The target is a bacterial acyl carrier protein.

Target sequence: MNDQQQRVFALIAEQLAVPEADISEGSRLVDDLGADSLDLVELTMALEEAFGLELSDDQADQLVTVGDVLSFLASAETTASH

Starting antibody Fv, with heavy (HC) and light (LC) chains each numbered sequentially: VH: QVQLQQSGPGLVKPSGTLSLTCAVSGASVSSGLLFSWVRQSPGRGLEWIGGIFNKGILNYSPSLKSRVTMSVDQPKNQFSLHLTSVTAADTAVYYCARFSRRSAYWGQGTLVTVSS VL: DIQLTQSPSSLSVSVGDRVTITCRASQAINKKLAWYQQKPGKAPKLLLYAADRLESGVPSRFSGSGSGTDFTLTISSLQPEDFATYYCQHVSEYVFFGGGTKVEIK

Every structure and outcome here is computed, and none is measured in an assay.

The mutant combining HC Lys55Tyr and HC Arg102Gly is predicted to lose much of its affinity for the target. In the starting design, Lys55 in CDR-H2 forms a salt bridge with target Asp57. Arg102 in CDR-H3 forms another with target Glu14, rests against Gln15 and hydrogen-bonds through its backbone to Glu42. The mutant has no reliable pose. Removing positive charge that faces an acidic surface is a likely cause, though the blame cannot be divided between the changes.

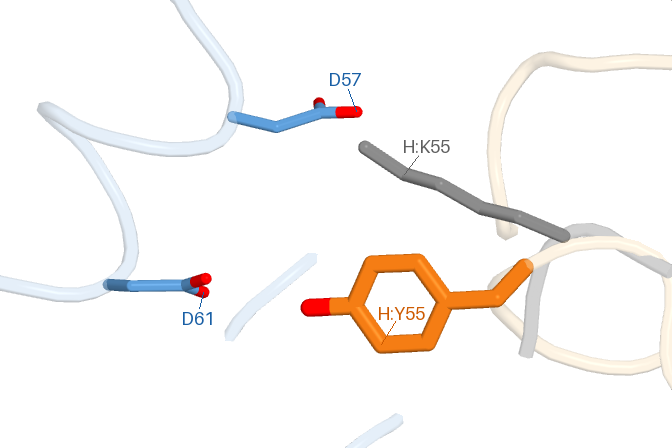
HC Lys55Tyr near target Asp57 and Asp61, with the mutant laid onto the earlier pose; in close-ups the old side chain is gray, the new one orange and target residues blue. Here and below, any dashes link polar atoms that lie close in one sampled model; some don't hold up in repeat predictions, and the text doesn't count them.

Judged against the starting design, HC Phe53Val has a predicted hold that is neither firmer nor looser. The CDR-H2 phenylalanine only grazes target Ser37, and the smaller valine makes no lasting contact. The ring seems to contribute little in this pose, and the change is not kept.

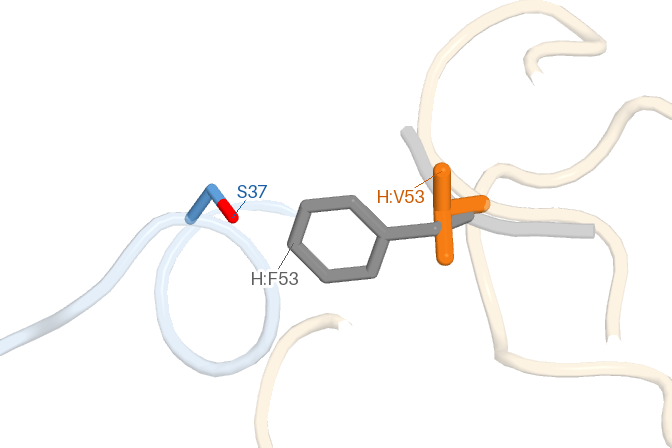
HC Phe53Val beside target Ser37.

With HC Lys55Leu and HC Ser100Thr, modelled binding drops. Leucine cannot replace the salt bridge to target Asp57 and loses touch with the target. In CDR-H3, Ser100 hydrogen-bonds to target Glu42, whereas threonine merely lies against it. HC Leu33 also comes off target Val41. Either lost polar contact could contribute.

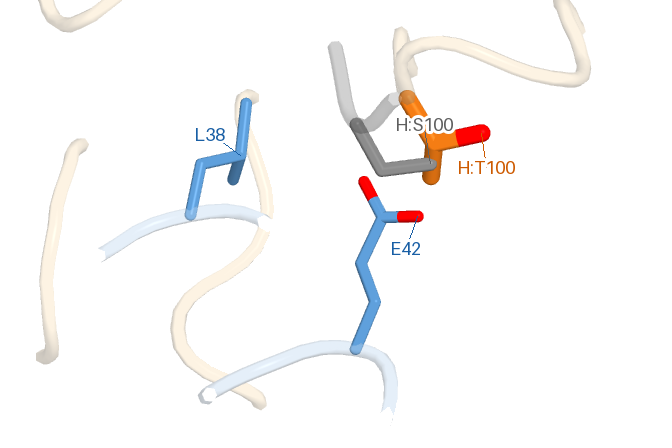
HC Ser100Thr with target Leu38 and Glu42.

HC Arg101Ile is expected to cost a great deal of affinity. This CDR-H3 arginine bridges target Asp36 and Asp39, and its backbone hydrogen-bonds to Glu42. With isoleucine, no dependable pose emerges. The change stands alone, so the inference is fairly direct: the paired carboxylates need a positive partner, which a branched hydrocarbon cannot supply.

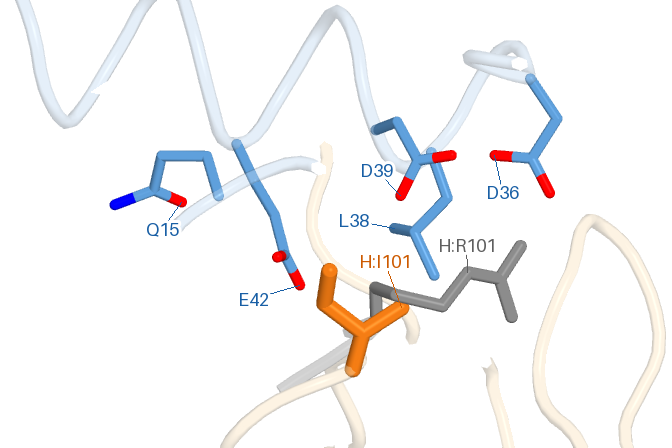
HC Arg101Ile among target Gln15, Asp36, Leu38, Asp39 and Glu42.

Pairing HC Gly32Tyr with HC Phe53Ser gives a looser predicted hold than the starting design. Gly32 in CDR-H1 brushes target Val41 and Phe53 brushes Ser37, but neither replacement settles on the target. HC Leu33 again loses Val41. Disturbed packing is a possible cause, although such marginal contacts explain the decline only in part.

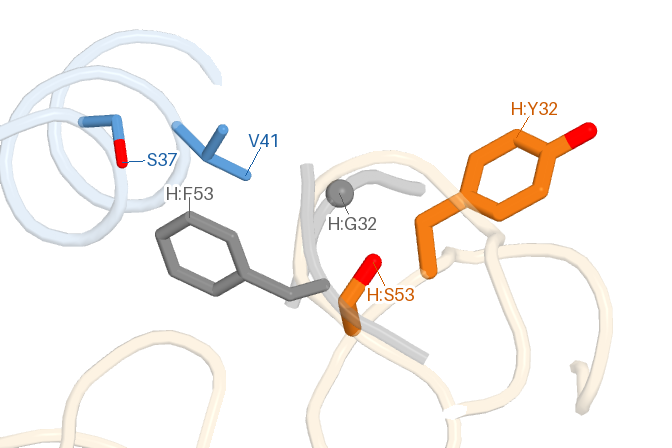
HC Gly32Tyr and HC Phe53Ser near target Ser37 and Val41.

When HC Leu34Ser joins LC Lys32Phe, computed binding falls sharply. Leu34 in CDR-H1 has no persistent target contact. Lys32 in CDR-L1, however, forms salt bridges with target Asp36 and Asp39 and a hydrogen bond to the Gly34 backbone, none of which a phenyl ring can make. The mutant cannot be placed with confidence. The lysine is the natural suspect, but Leu34 may also support its own loop.

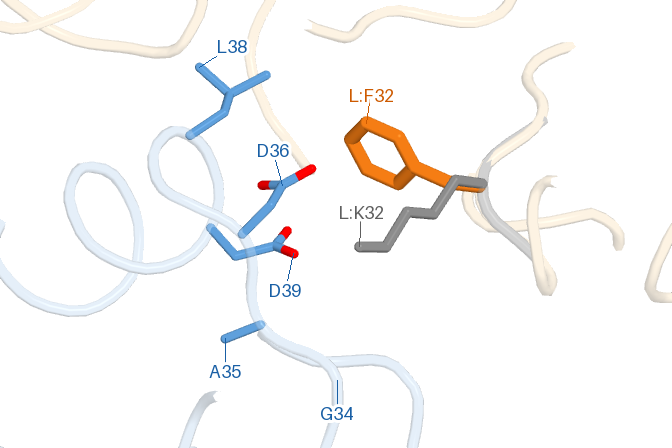
LC Lys32Phe near target Gly34, Asp36 and Asp39, with the mutant laid onto the earlier pose.

The mutant carrying HC Gly32Arg and HC Phe99Leu is predicted to keep about the starting affinity. Arginine reaches far beyond glycine, lying against target Val41 and Thr44, pairing with Glu48 and Asp57, and hydrogen-bonding to the Leu55 backbone. In CDR-H3, Leu99 gives up the phenylalanine's faint touch on target Leu38, which HC Leu34 now meets. Meanwhile HC Leu33 loses target Val41, and LC Lys32 loses its bond to Gly34. Gains and losses may cancel, and the starting design remains the best so far.

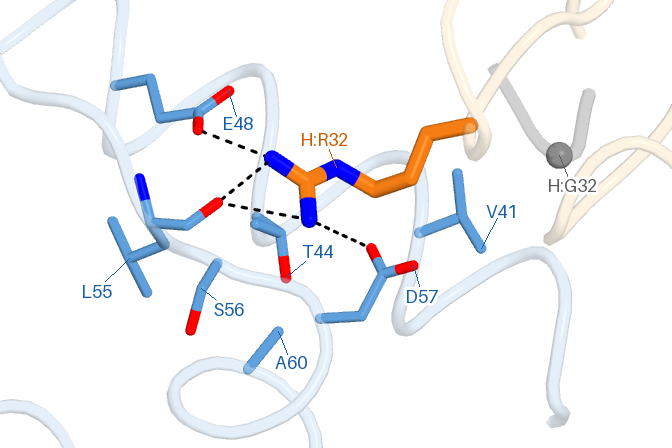
HC Gly32Arg with target Val41, Thr44, Glu48, Leu55 and Asp57.

With HC Gly32Leu and LC Val91Tyr, the modelled hold is far looser. Gly32 only skims target Val41, while Val91 in CDR-L3 sits against Leu38. Both replacements add bulk, and no trustworthy pose results. Crowding near Leu38 is plausible, but the tyrosine is not tested alone.

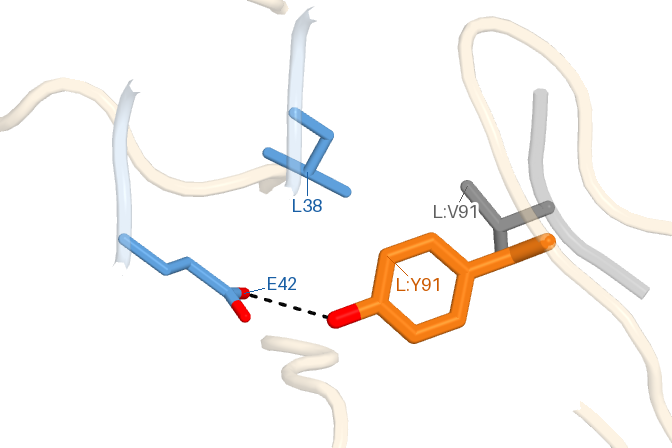
LC Val91Tyr beside target Leu38 and Glu42.

With HC Lys55Arg alone, predicted binding rises. Lysine pairs only with target Asp57. Arginine keeps that salt bridge, lies along Asp57, hydrogen-bonds to its backbone and also reaches Asp61. Its longer side chain and broad guanidinium group appear well suited to aspartates a helical turn apart, a reading consistent with the poorer mutants carrying uncharged tyrosine or leucine here. This becomes the best design so far, and Arg55 is carried forward.

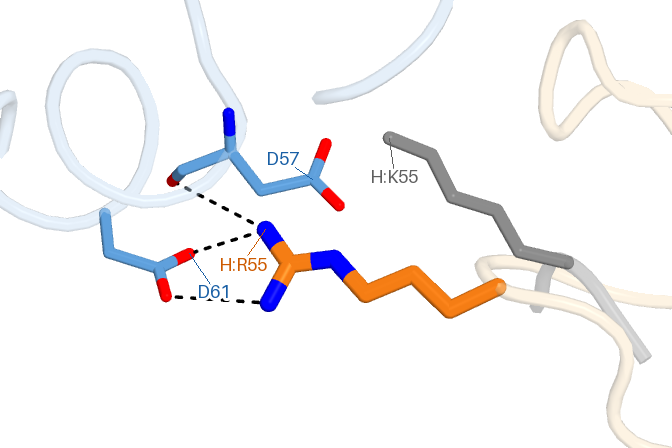
HC Lys55Arg with target Asp57 and Asp61.

Adding HC Ser100Lys and HC Arg102Thr to that design is expected to lower affinity. Lys100 leans on target Glu42 without the serine's hydrogen bond and forms no salt bridge. Thr102 only grazes target Glu14, Gln15 and Glu42, where arginine fits closely and pairs with Glu14. HC Leu33 and HC Arg101 gain contact with target Leu38, evidently too little to compensate. Positive charge seems useful only where it can engage a partner.

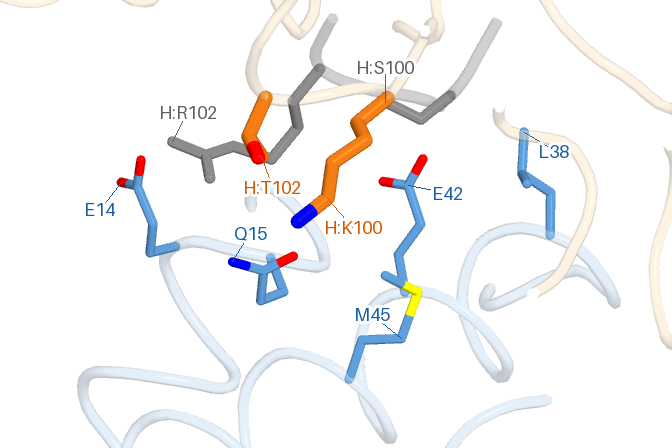
HC Arg102Thr and HC Ser100Lys with target Glu14, Gln15 and Glu42.

Judged against the best design so far, HC Ser31Gln with LC Arg53Leu leaves the predicted hold about the same. In CDR-H1, glutamine trades the serine's slight touch on target Val41 for packing against Met45. In CDR-L2, leucine abandons the arginine's salt bridge and hydrogen bond to target Glu14, along with its contact with Ala17. Elsewhere, LC Glu93 gains a hydrogen bond to target Ser37 and HC Arg102 leaves Gln15. LC Arg53 thus looks dispensable, or its loss is offset. Neither change is retained.

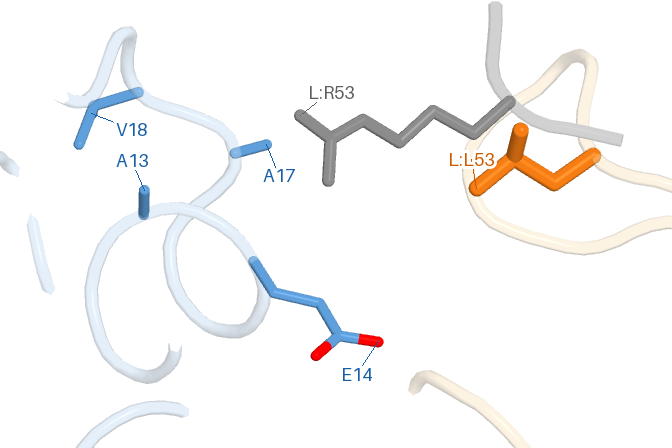
LC Arg53Leu near target Glu14 and Ala17.

With HC Gly32Ser and HC Phe99Gly, computed binding declines. The light contacts at these positions shift from target Val41 to Met45 and from Leu38 to Glu42, respectively. HC Leu34 gains target Glu42 and Met45, and HC Arg101 gains Leu38. However, HC Arg102 leaves target Gln15, and LC Lys32 and LC Arg53 lose their hydrogen bonds to the target backbone. Removing the ring may let the loops rearrange unfavorably, though the serine could share responsibility.

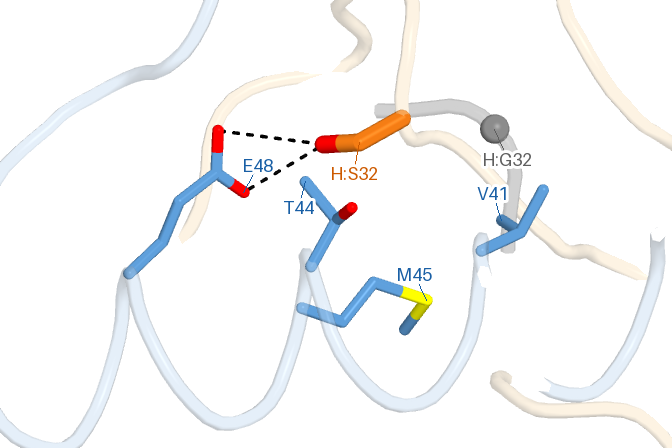
HC Gly32Ser near target Val41 and Met45, with the old binder laid onto the new pose.

The mutant with HC Asn54Ala and LC Lys32Ser is predicted to suffer a large loss of affinity. Asn54 in CDR-H2 rests on target Val41, and Lys32 engages Gly34, Asp36 and Asp39. Both replacements are shorter, and the pose becomes uncertain. Small, polar serine fares no better than phenylalanine at LC 32, suggesting that the charge matters, although each comes with another change.

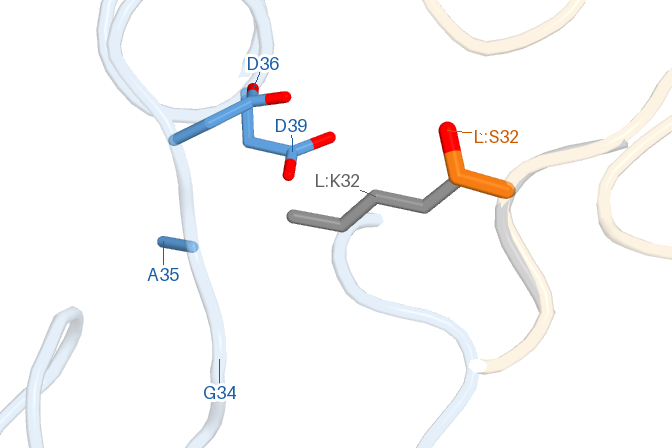
LC Lys32Ser near target Gly34, Asp36 and Asp39, with the mutant laid onto the earlier pose.

Combining HC Gly32Thr with HC Ser100Lys loosens the modelled hold relative to the best design so far. Threonine sits more fully on target Val41 than glycine does, HC Arg101 gains Leu38, and LC Glu93 bonds to Ser37. Lys100 again trades the hydrogen bond to target Glu42 for simple packing. Every mutant with a larger residue at HC 100 has declined, which hints at a preference for a small one without isolating it.

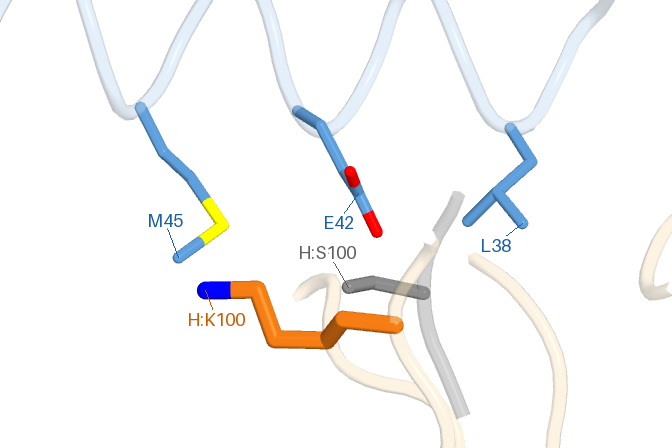
HC Ser100Lys with target Leu38, Glu42 and Met45.

With HC Arg101Lys and LC Arg53Glu, predicted binding rises greatly. Lysine preserves the salt bridges to target Asp36 and Asp39 and the backbone hydrogen bond to Glu42, and it also nestles against Leu38, Asp39 and Glu42. Glu53 gives up the arginine's contacts with target Glu14 and Ala17. HC Arg102 picks up a bond to the Glu14 backbone while leaving Gln15, HC Phe53 gains Val41, and HC Ser100 loses its bond to Glu42. The contacts suggest that the slimmer lysine fits more snugly while keeping the charge isoleucine lacks, but neither change is tested alone. Both enter the new best design so far.

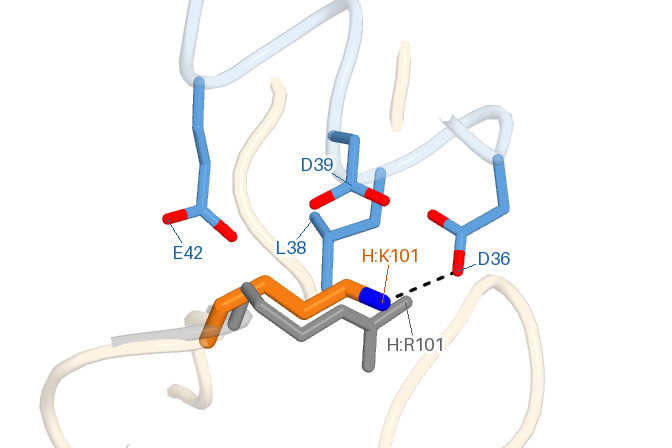
HC Arg101Lys with target Asp36, Leu38, Asp39 and Glu42.

The mutant adding HC Asn54His and LC Glu53Arg is expected to gain further affinity. Histidine rests on target Val41, as asparagine does. The restored arginine regains its salt bridge with target Glu14 and its hydrogen bond to that residue's backbone, while HC Ser100 no longer lies against Glu42. Replacing a like charge near Glu14 with an opposite one plausibly helps, but the earlier arginine replacements brought no net penalty, and histidine may contribute. Both changes are kept.

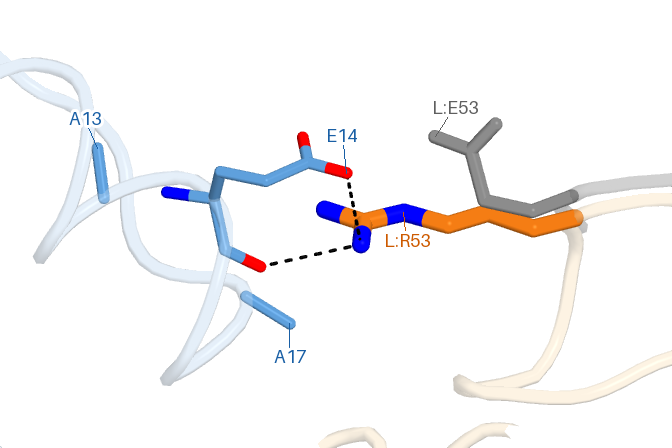
LC Glu53Arg with target Ala13, Glu14 and Ala17.

This design is the best overall, with a confidently modelled interface and far stronger predicted binding than the start. Its net changes are HC Asn54His, HC Lys55Arg and HC Arg101Lys.

Final sequence: VH: QVQLQQSGPGLVKPSGTLSLTCAVSGASVSSGLLFSWVRQSPGRGLEWIGGIFHRGILNYSPSLKSRVTMSVDQPKNQFSLHLTSVTAADTAVYYCARFSKRSAYWGQGTLVTVSS VL: DIQLTQSPSSLSVSVGDRVTITCRASQAINKKLAWYQQKPGKAPKLLLYAADRLESGVPSRFSGSGSGTDFTLTISSLQPEDFATYYCQHVSEYVFFGGGTKVEIK

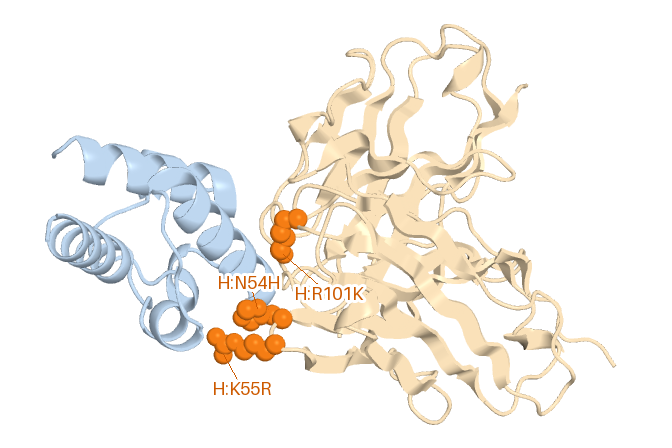
The whole final complex, with the target pale blue, the binder pale orange and the side chains that differ from the start as orange spheres.

The predictions favor a binder that places positive side chains precisely against this target's acidic patches. Target Asp36 and Asp39 appear central and are best served by lysines at HC 101 and LC 32. Target Asp57 and Asp61 favor arginine at HC 55. Target Glu14 pairs with arginines at HC 102 and LC 53, of which the latter seems more dispensable. Between these charged contacts, HC Leu33, HC Phe53, HC His54 and LC Val91 provide hydrophobic or ring surfaces that cover target Leu38, Val41 and Met45.

The predictions weigh against uncharged residues at HC 101 and, less directly, at LC 32, HC 55 and HC 102. Paired changes also counsel caution about enlarging HC Ser100 or LC Val91, or reducing HC Phe99 to glycine, and no mutant replacing HC Gly32 comes out ahead. New contacts appear to pay best when they leave the central salt bridges intact.